The target is a DUF1810 family protein from Segatella.

Target sequence: MTKVVFGREIVPFDTEEEWEKFWERESGRPSRHIRAQDSWNTYNTALQEIKNGKKETHWMWFIFPQMASLGKSFKSKYYGFNRIIDANAYLCHPITGNRLIECTEAFLNQPNSAYEVFGNDVIKFRSCMLLFDARCDNKDNPFRKVLIREHWLF

Starting binder sequence: KKFKIPKLSGPVESPEDVPDVVAKFVLLLVDYFSDNSDEKLSREEILKKSYKEFKEFIKQFPPEYRELARKAFLYYMKAFQGYTDEELAKIQ

All structures here are models, and each effect was judged by comparing how a structure prediction model scored the interfaces; nothing was measured at the bench.

The first mutant combined three substitutions in the binder: L27V and D31S on helix 1, and A72I on helix 3. L27 sat against the target's I84 and L131. D31 lay along the target's R83 and I84, and its side chain hydrogen-bonded to the backbone of I84. A72 rested on the target's F154. The complex between the target and the L27V, D31S, A72I variant was predicted to bind far less tightly than the best design so far, so none of the three was kept. The model gave no reliable placement, so new contacts cannot be described. One likely factor is that serine, being uncharged and short, replaced D31 poorly, but the three changes cannot be separated.

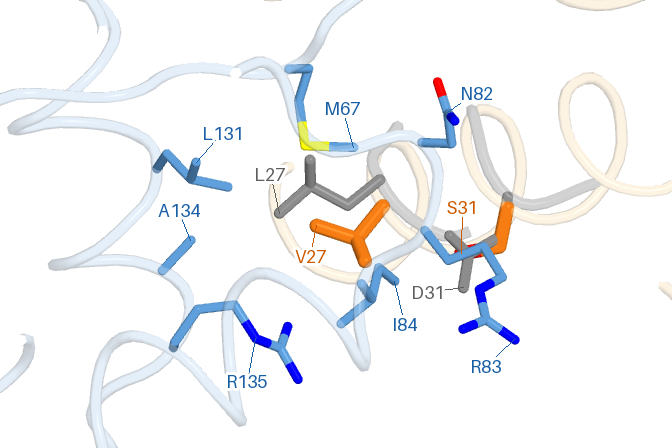
L27V and D31S laid onto the earlier design's pose, with the old side chains in gray, the new ones in orange and target residues, including I84 and L131, in blue. Only one of the repeated predictions is pictured each time, with dashes for its possible hydrogen bonds; a bond that most other predictions lack is treated as absent in the text.

The second mutant carried D31L, Y76F and F80I. D31 held the same position beside the target's R83 and I84. Y76, on helix 3, only grazed the target's L130 and F154. F80, also on helix 3, pressed on the target's L130 and L131 while its backbone hydrogen-bonded to S69. Bottom line on D31L, Y76F, F80I: much poorer predicted binding, and the starting design remained the best. Again no trustworthy pose emerged. Leucine cannot replace the hydrogen bond made by the D31 side chain, which may be part of the cost.

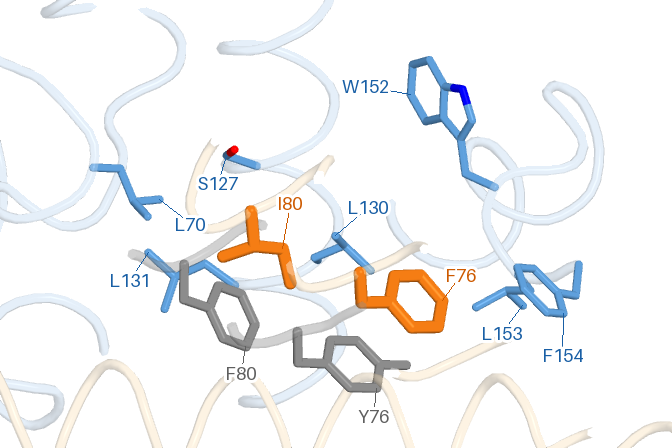
Y76F and F80I near the target's L130, L131 and F154.

The third mutant paired D31L with two helix 3 substitutions, A72E and A79Y. A72 touched the target's F154, and the backbone of A79 hydrogen-bonded to the target's S127. Variant D31L, A72E, A79Y -> predicted affinity loss, and a large one; nothing was carried forward. With no dependable pose, the contacts leave the cause open. A plausible contributor is A72E, which would set a charge against the aromatic F154.

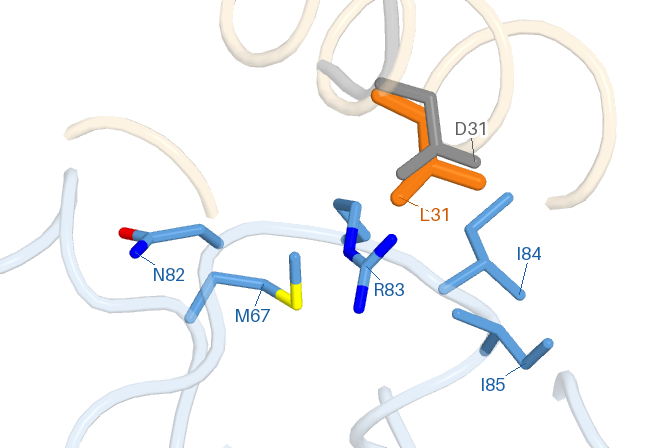
D31L laid onto the earlier design's pose, beside the target's R83 and I84.

The next mutant held S37P in a loop, Q81M on helix 3 and I91V on helix 4. S37 and I91 had no steady contact with the target. The Q81 side chain hydrogen-bonded to the target's S69. With S37P, Q81M and I91V, the binder was predicted to bind the target about as tightly as before, and the best design so far was left unchanged. M81 lost the hydrogen bond and lightly brushed the target's S69 and L70 instead. The Q81 hydrogen bond was probably worth little, since giving it up came at no clear cost.

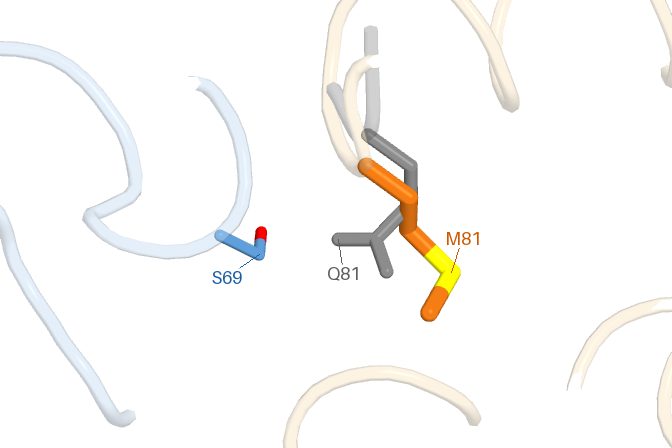
Q81M beside the target's S69.

Another mutant brought together L27I, Y76E and A79P. L27 faced the target's I84 and L131, Y76 grazed L130 and F154, and the A79 backbone held its bond to S127. The complex between the target and the L27I, Y76E, A79P variant was predicted to bind far less tightly than the best design so far, which therefore stood. No reliable pose was found. Proline often disrupts a helix, so A79P is a reasonable suspect, though not an isolated one.

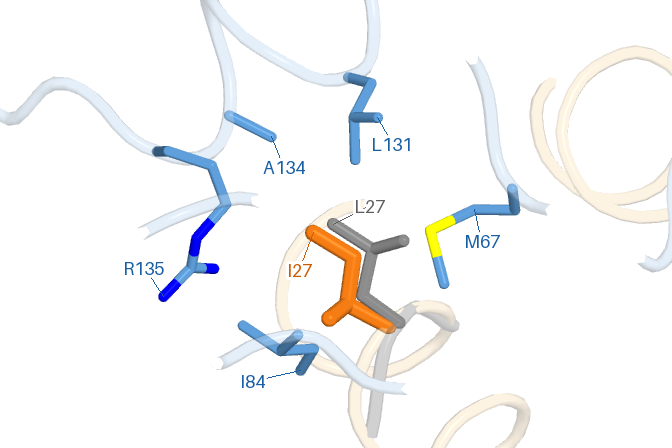
L27I laid onto the earlier design's pose, near the target's I84 and L131.

Next came P19A on helix 1, with Y76H and Q81M on helix 3. P19 leaned on the target's F154, Y76 skimmed L130 and F154, and Q81 hydrogen-bonded to S69. Bottom line on P19A, Y76H, Q81M: improved predicted binding. All three were carried forward, making this the best design so far. A19 still touched F154, H76 grazed only L130, and M81 brushed S69 and L70. Elsewhere, the binder's D20 lost its salt bridge with the target's K139, and the binder's R43 came near K72, a like charge. These contacts do not explain the gain, and no single substitution can claim it.

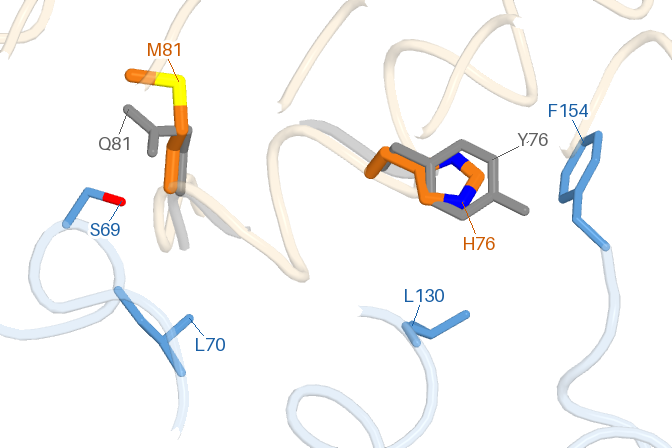
Y76H and Q81M near the target's S69, L70, L130 and F154.

On that background, the following mutant made Y75I, A79V and M81F, all on helix 3. Y75 lay against the target's L130 and F154, and its side chain hydrogen-bonded to the backbone of W152. A79 offered its backbone to S127, and M81 lightly met S69 and L70. Variant Y75I, A79V, M81F -> predicted affinity loss, again large; the best design so far was kept. I75 reached only F154, V79 touched S127 and L130, and F81 pressed on L70 and formed a backbone-to-backbone hydrogen bond with it. Isoleucine has neither the ring nor the hydroxyl of Y75, a likely part of the loss.

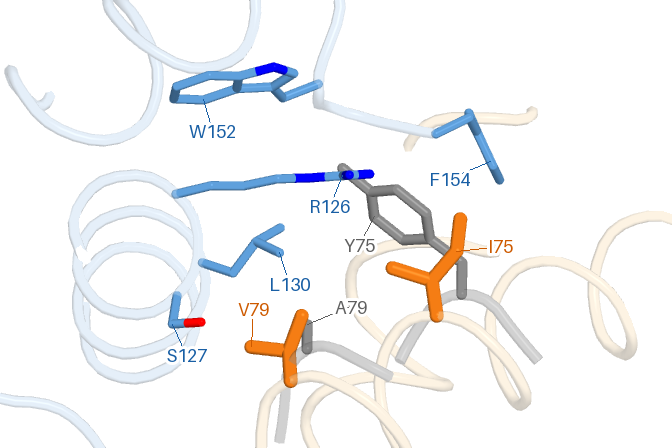
Y75I and A79V near the target's S127, L130, W152 and F154.

The next mutant combined V30Y on helix 1 with I46K and K49L on helix 2. V30 touched the target's M67, while I46 and K49 made no steady contact. With V30Y, I46K and K49L, the binder was predicted to bind the target about as tightly as before, and none was adopted. Y30 now met M67, S69 and N82, and its side chain hydrogen-bonded to the backbone of A68, S69 and F81. D20 lost its salt bridge with the target's R144, which may have offset the new contacts.

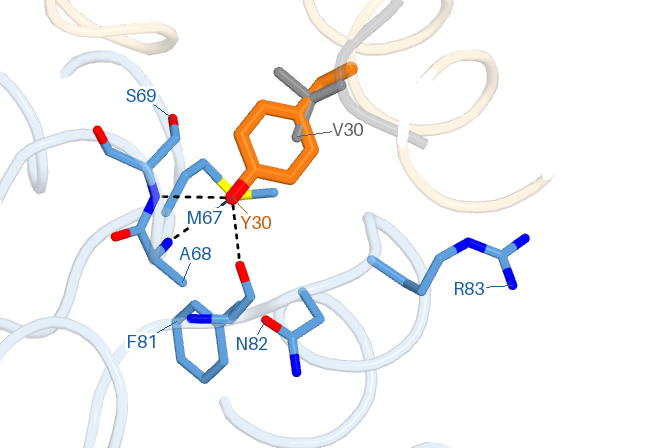
V30Y among the target's M67, A68, S69, F81 and N82.

Then came E16Y on helix 1, with Y75D and A79Q on helix 3. E16 had no steady contact with the target. Y75 and A79 held the places already described, beside L130, W152 and F154 and at S127. The complex between the target and the E16Y, Y75D, A79Q variant was predicted to bind far less tightly than the best design so far, and all three were dropped. No dependable pose was available. Aspartate is small and charged where an aromatic side chain had been, so Y75D probably hurt.

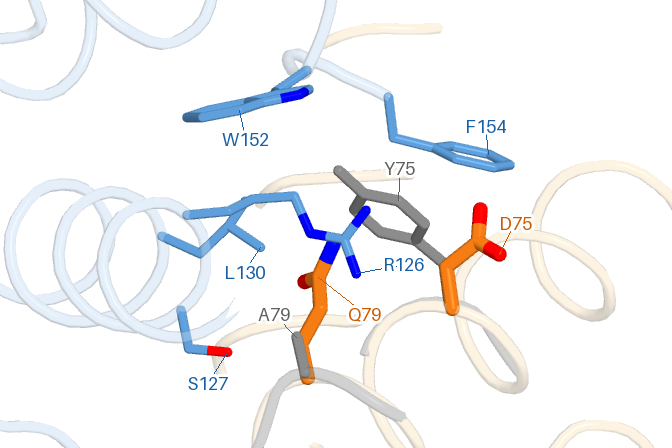
Y75D and A79Q laid onto the earlier design's pose, near the target's S127, L130, W152 and F154.

A further mutant made P15V on helix 1, plus S37P and E39L in a loop. None of the three original residues had steady contact with the target. Bottom line on P15V, S37P, E39L: improved predicted binding. All three joined the earlier gains in a new best design so far. V15 now touched the target's F154, while P37 and L39 still met nothing. V18 also reached F154, D20 regained its salt bridge with K139, and Y75 touched R126. The added nonpolar contact from V15 is a likely contributor, but the three substitutions were not tested apart.

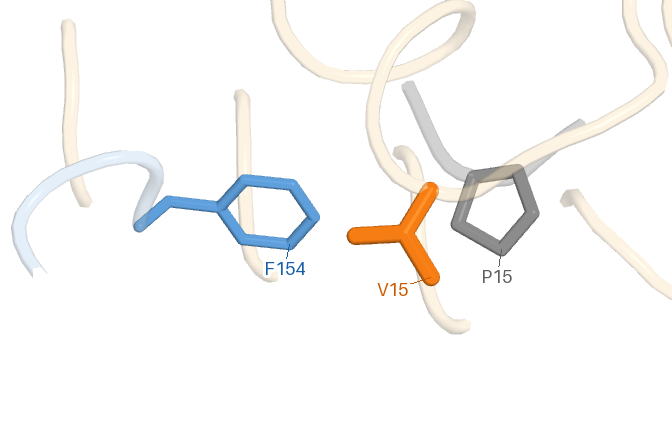
P15V beside the target's F154.

The next mutant changed helix 3 at three places: A72Y, H76Q and M81V. A72 touched the target's F154, H76 skimmed L130 and L153, and M81 brushed S69 and L70. Variant A72Y, H76Q, M81V -> predicted affinity loss, a large one, so the best design so far stayed put. Y72 covered both L153 and F154, Q76 grazed L130, and V81 had no steady contact. Meanwhile V18 left F154 and the F80 backbone lost its hydrogen bond to S69. The bulk of Y72 may have disturbed its surroundings, outweighing its own added contact.

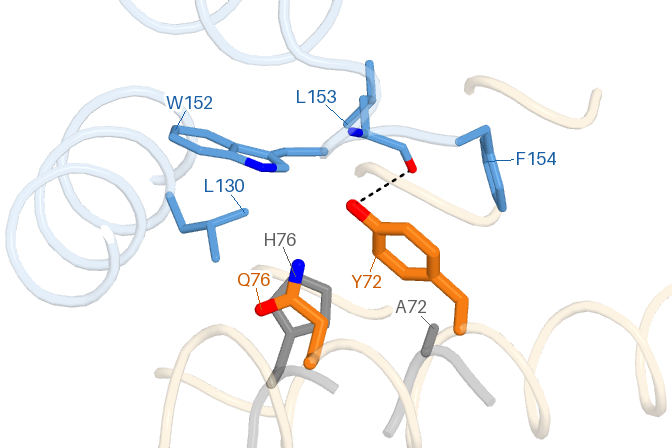
A72Y and H76Q near the target's L130, L153 and F154.

Another mutant joined D31W and D35E on helix 1 with K71Y on helix 3. D31 lay beside the target's R83 and I84 with its hydrogen bond to the I84 backbone, D35 grazed R83, and K71 rested on F154. With D31W, D35E and K71Y, the binder was predicted to bind the target far less tightly, and nothing was retained. The pose was not reliable. Tryptophan is much larger than aspartate and lacks its negative charge, so it probably suited the site near R83 badly.

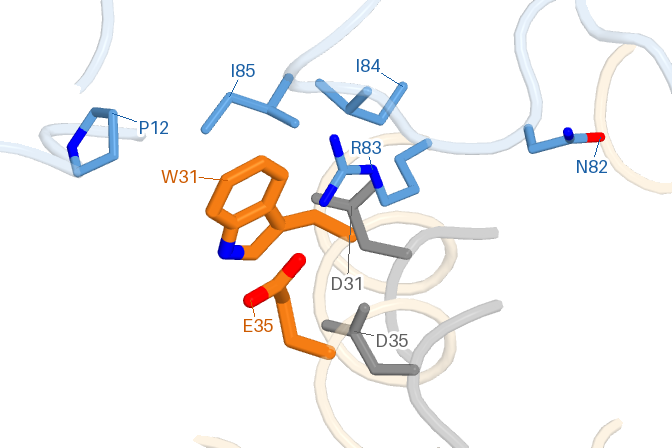
D31W and D35E near the target's N82, R83 and I84.

The following mutant held L27E on helix 1, F80H on helix 3 and G82L in a loop. In the best design so far, L27 met the target's M67, I84 and L131. F80 pressed on L130 and L131 with its backbone bonded to S69, and G82 grazed S69 and L70. The complex between the target and the L27E, F80H, G82L variant was predicted to bind far less tightly than the best design so far, which was retained. E27 kept I84 and gained a salt bridge with R135. H80 touched M67, L130 and L131 but lost the backbone bond, and L82 met S69. A charged side chain among nonpolar neighbors probably cost more than the salt bridge returned.

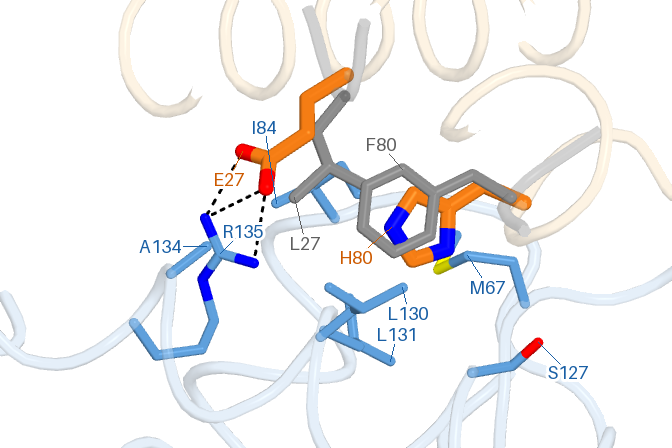
L27E and F80H near the target's M67, I84, L130, L131 and R135.

Next were D35E on helix 1, R43K on helix 2 and L68F on helix 3. D35 grazed the target's R83, R43 sat near the like-charged K72, and L68 lay against F154. Bottom line on D35E, R43K, L68F: predicted binding essentially unaffected, so the older residues remained. E35 lost its contact, K43 moved onto L70, and F68 still covered F154. The F80 backbone bond to S69 was lost, while M81 gained a backbone-to-backbone bond with L70. Charge and general character were conserved at all three positions, which fits the small effect.

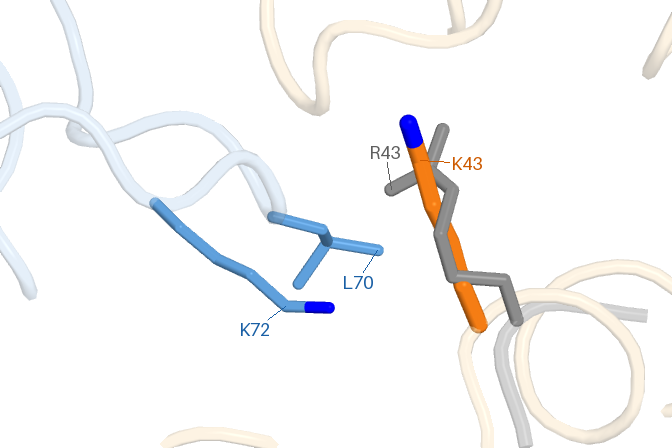
R43K near the target's L70 and K72.

Then came K24E on helix 1, with Y75K and F80V on helix 3. K24 was close to the target's like-charged K139. Y75 touched R126, L130, L153 and F154 and bonded to the W152 backbone, while F80 covered L130 and L131. Variant K24E, Y75K, F80V -> predicted affinity loss, and a large one; no change was kept. There was no trustworthy pose. K24E should have eased the repulsion with K139, so the loss more likely came from removing the two aromatic side chains.

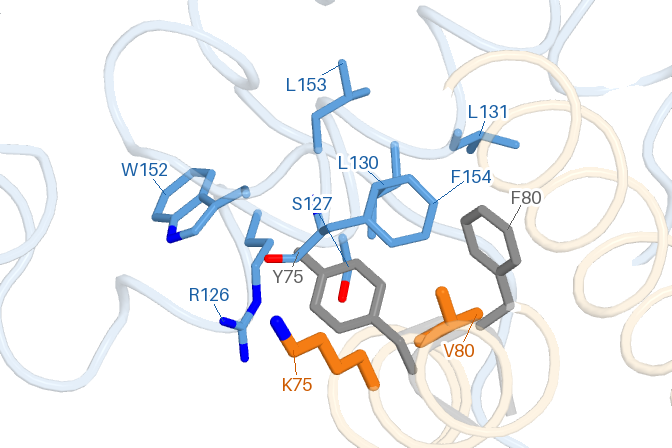
Y75K and F80V near the target's R126, L130, L131, W152 and F154.

Another mutant carried E45Q and F57Y on helix 2, and Y65F on helix 3. None of the original residues had steady contact with the target. With E45Q, F57Y and Y65F, the binder was predicted to bind the target about as tightly as before, and the substitutions were not adopted. The new residues made no steady contact either, and Y75 lost its touch on R126. Changes this far from the interface would be expected to matter little.

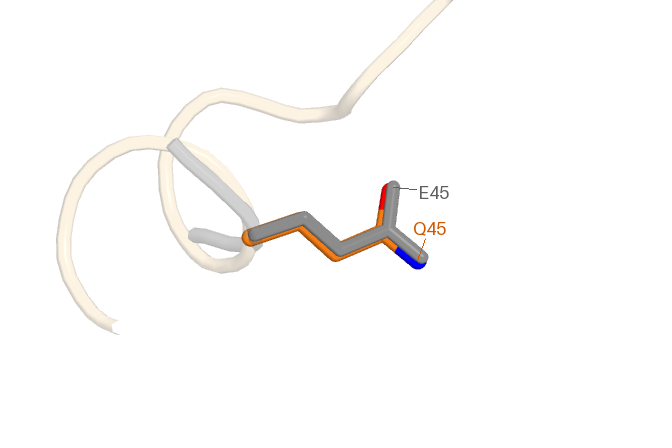
E45Q, with no target residue close enough to be drawn.

The overall best design was therefore the start plus P15V, P19A, S37P, E39L, Y76H and Q81M, with predicted binding far better than the start's.

Final binder sequence: KKFKIPKLSGPVESVEDVADVVAKFVLLLVDYFSDNPDLKLSREEILKKSYKEFKEFIKQFPPEYRELARKAFLYHMKAFMGYTDEELAKIQ

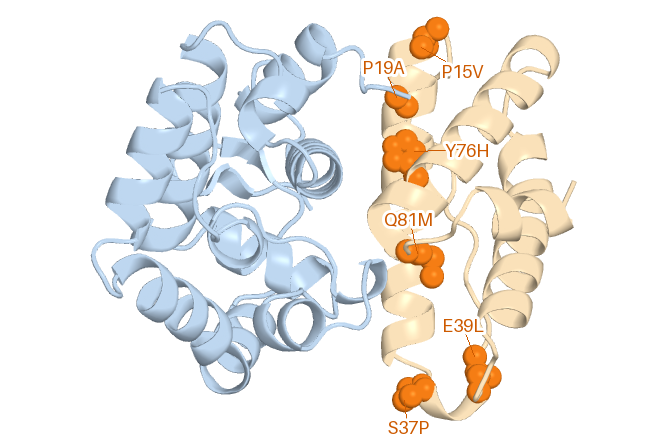
The whole final complex, with the target in pale blue, the binder in pale orange and the side chains that differ from the start as orange spheres.

What does this target want from a binder? The predictions favor small or nonpolar side chains around the target's F154: V15, V18, A19, L68 and A72, with K71 alongside. Isoleucine, glutamate and tyrosine at position 72 all appeared in much weaker mutants. They favor an aromatic side chain that can also hydrogen-bond at position 75, and phenylalanine at position 80 over L130 and L131. Position 27 is best left as leucine, and position 31 as aspartate beside R83 and I84. At position 79, alanine is the safe choice, since every larger residue tried, and proline, came with a large loss. These replacements were always tested in company, so the evidence for any one position is suggestive rather than isolated. Position 81 tolerates methionine in place of glutamine, and position 30 accepts tyrosine without clear benefit. Above all, avoid placing charge in the nonpolar patches, and do not assume that more contacts mean a better prediction: several mutants gained contacts and still fell behind.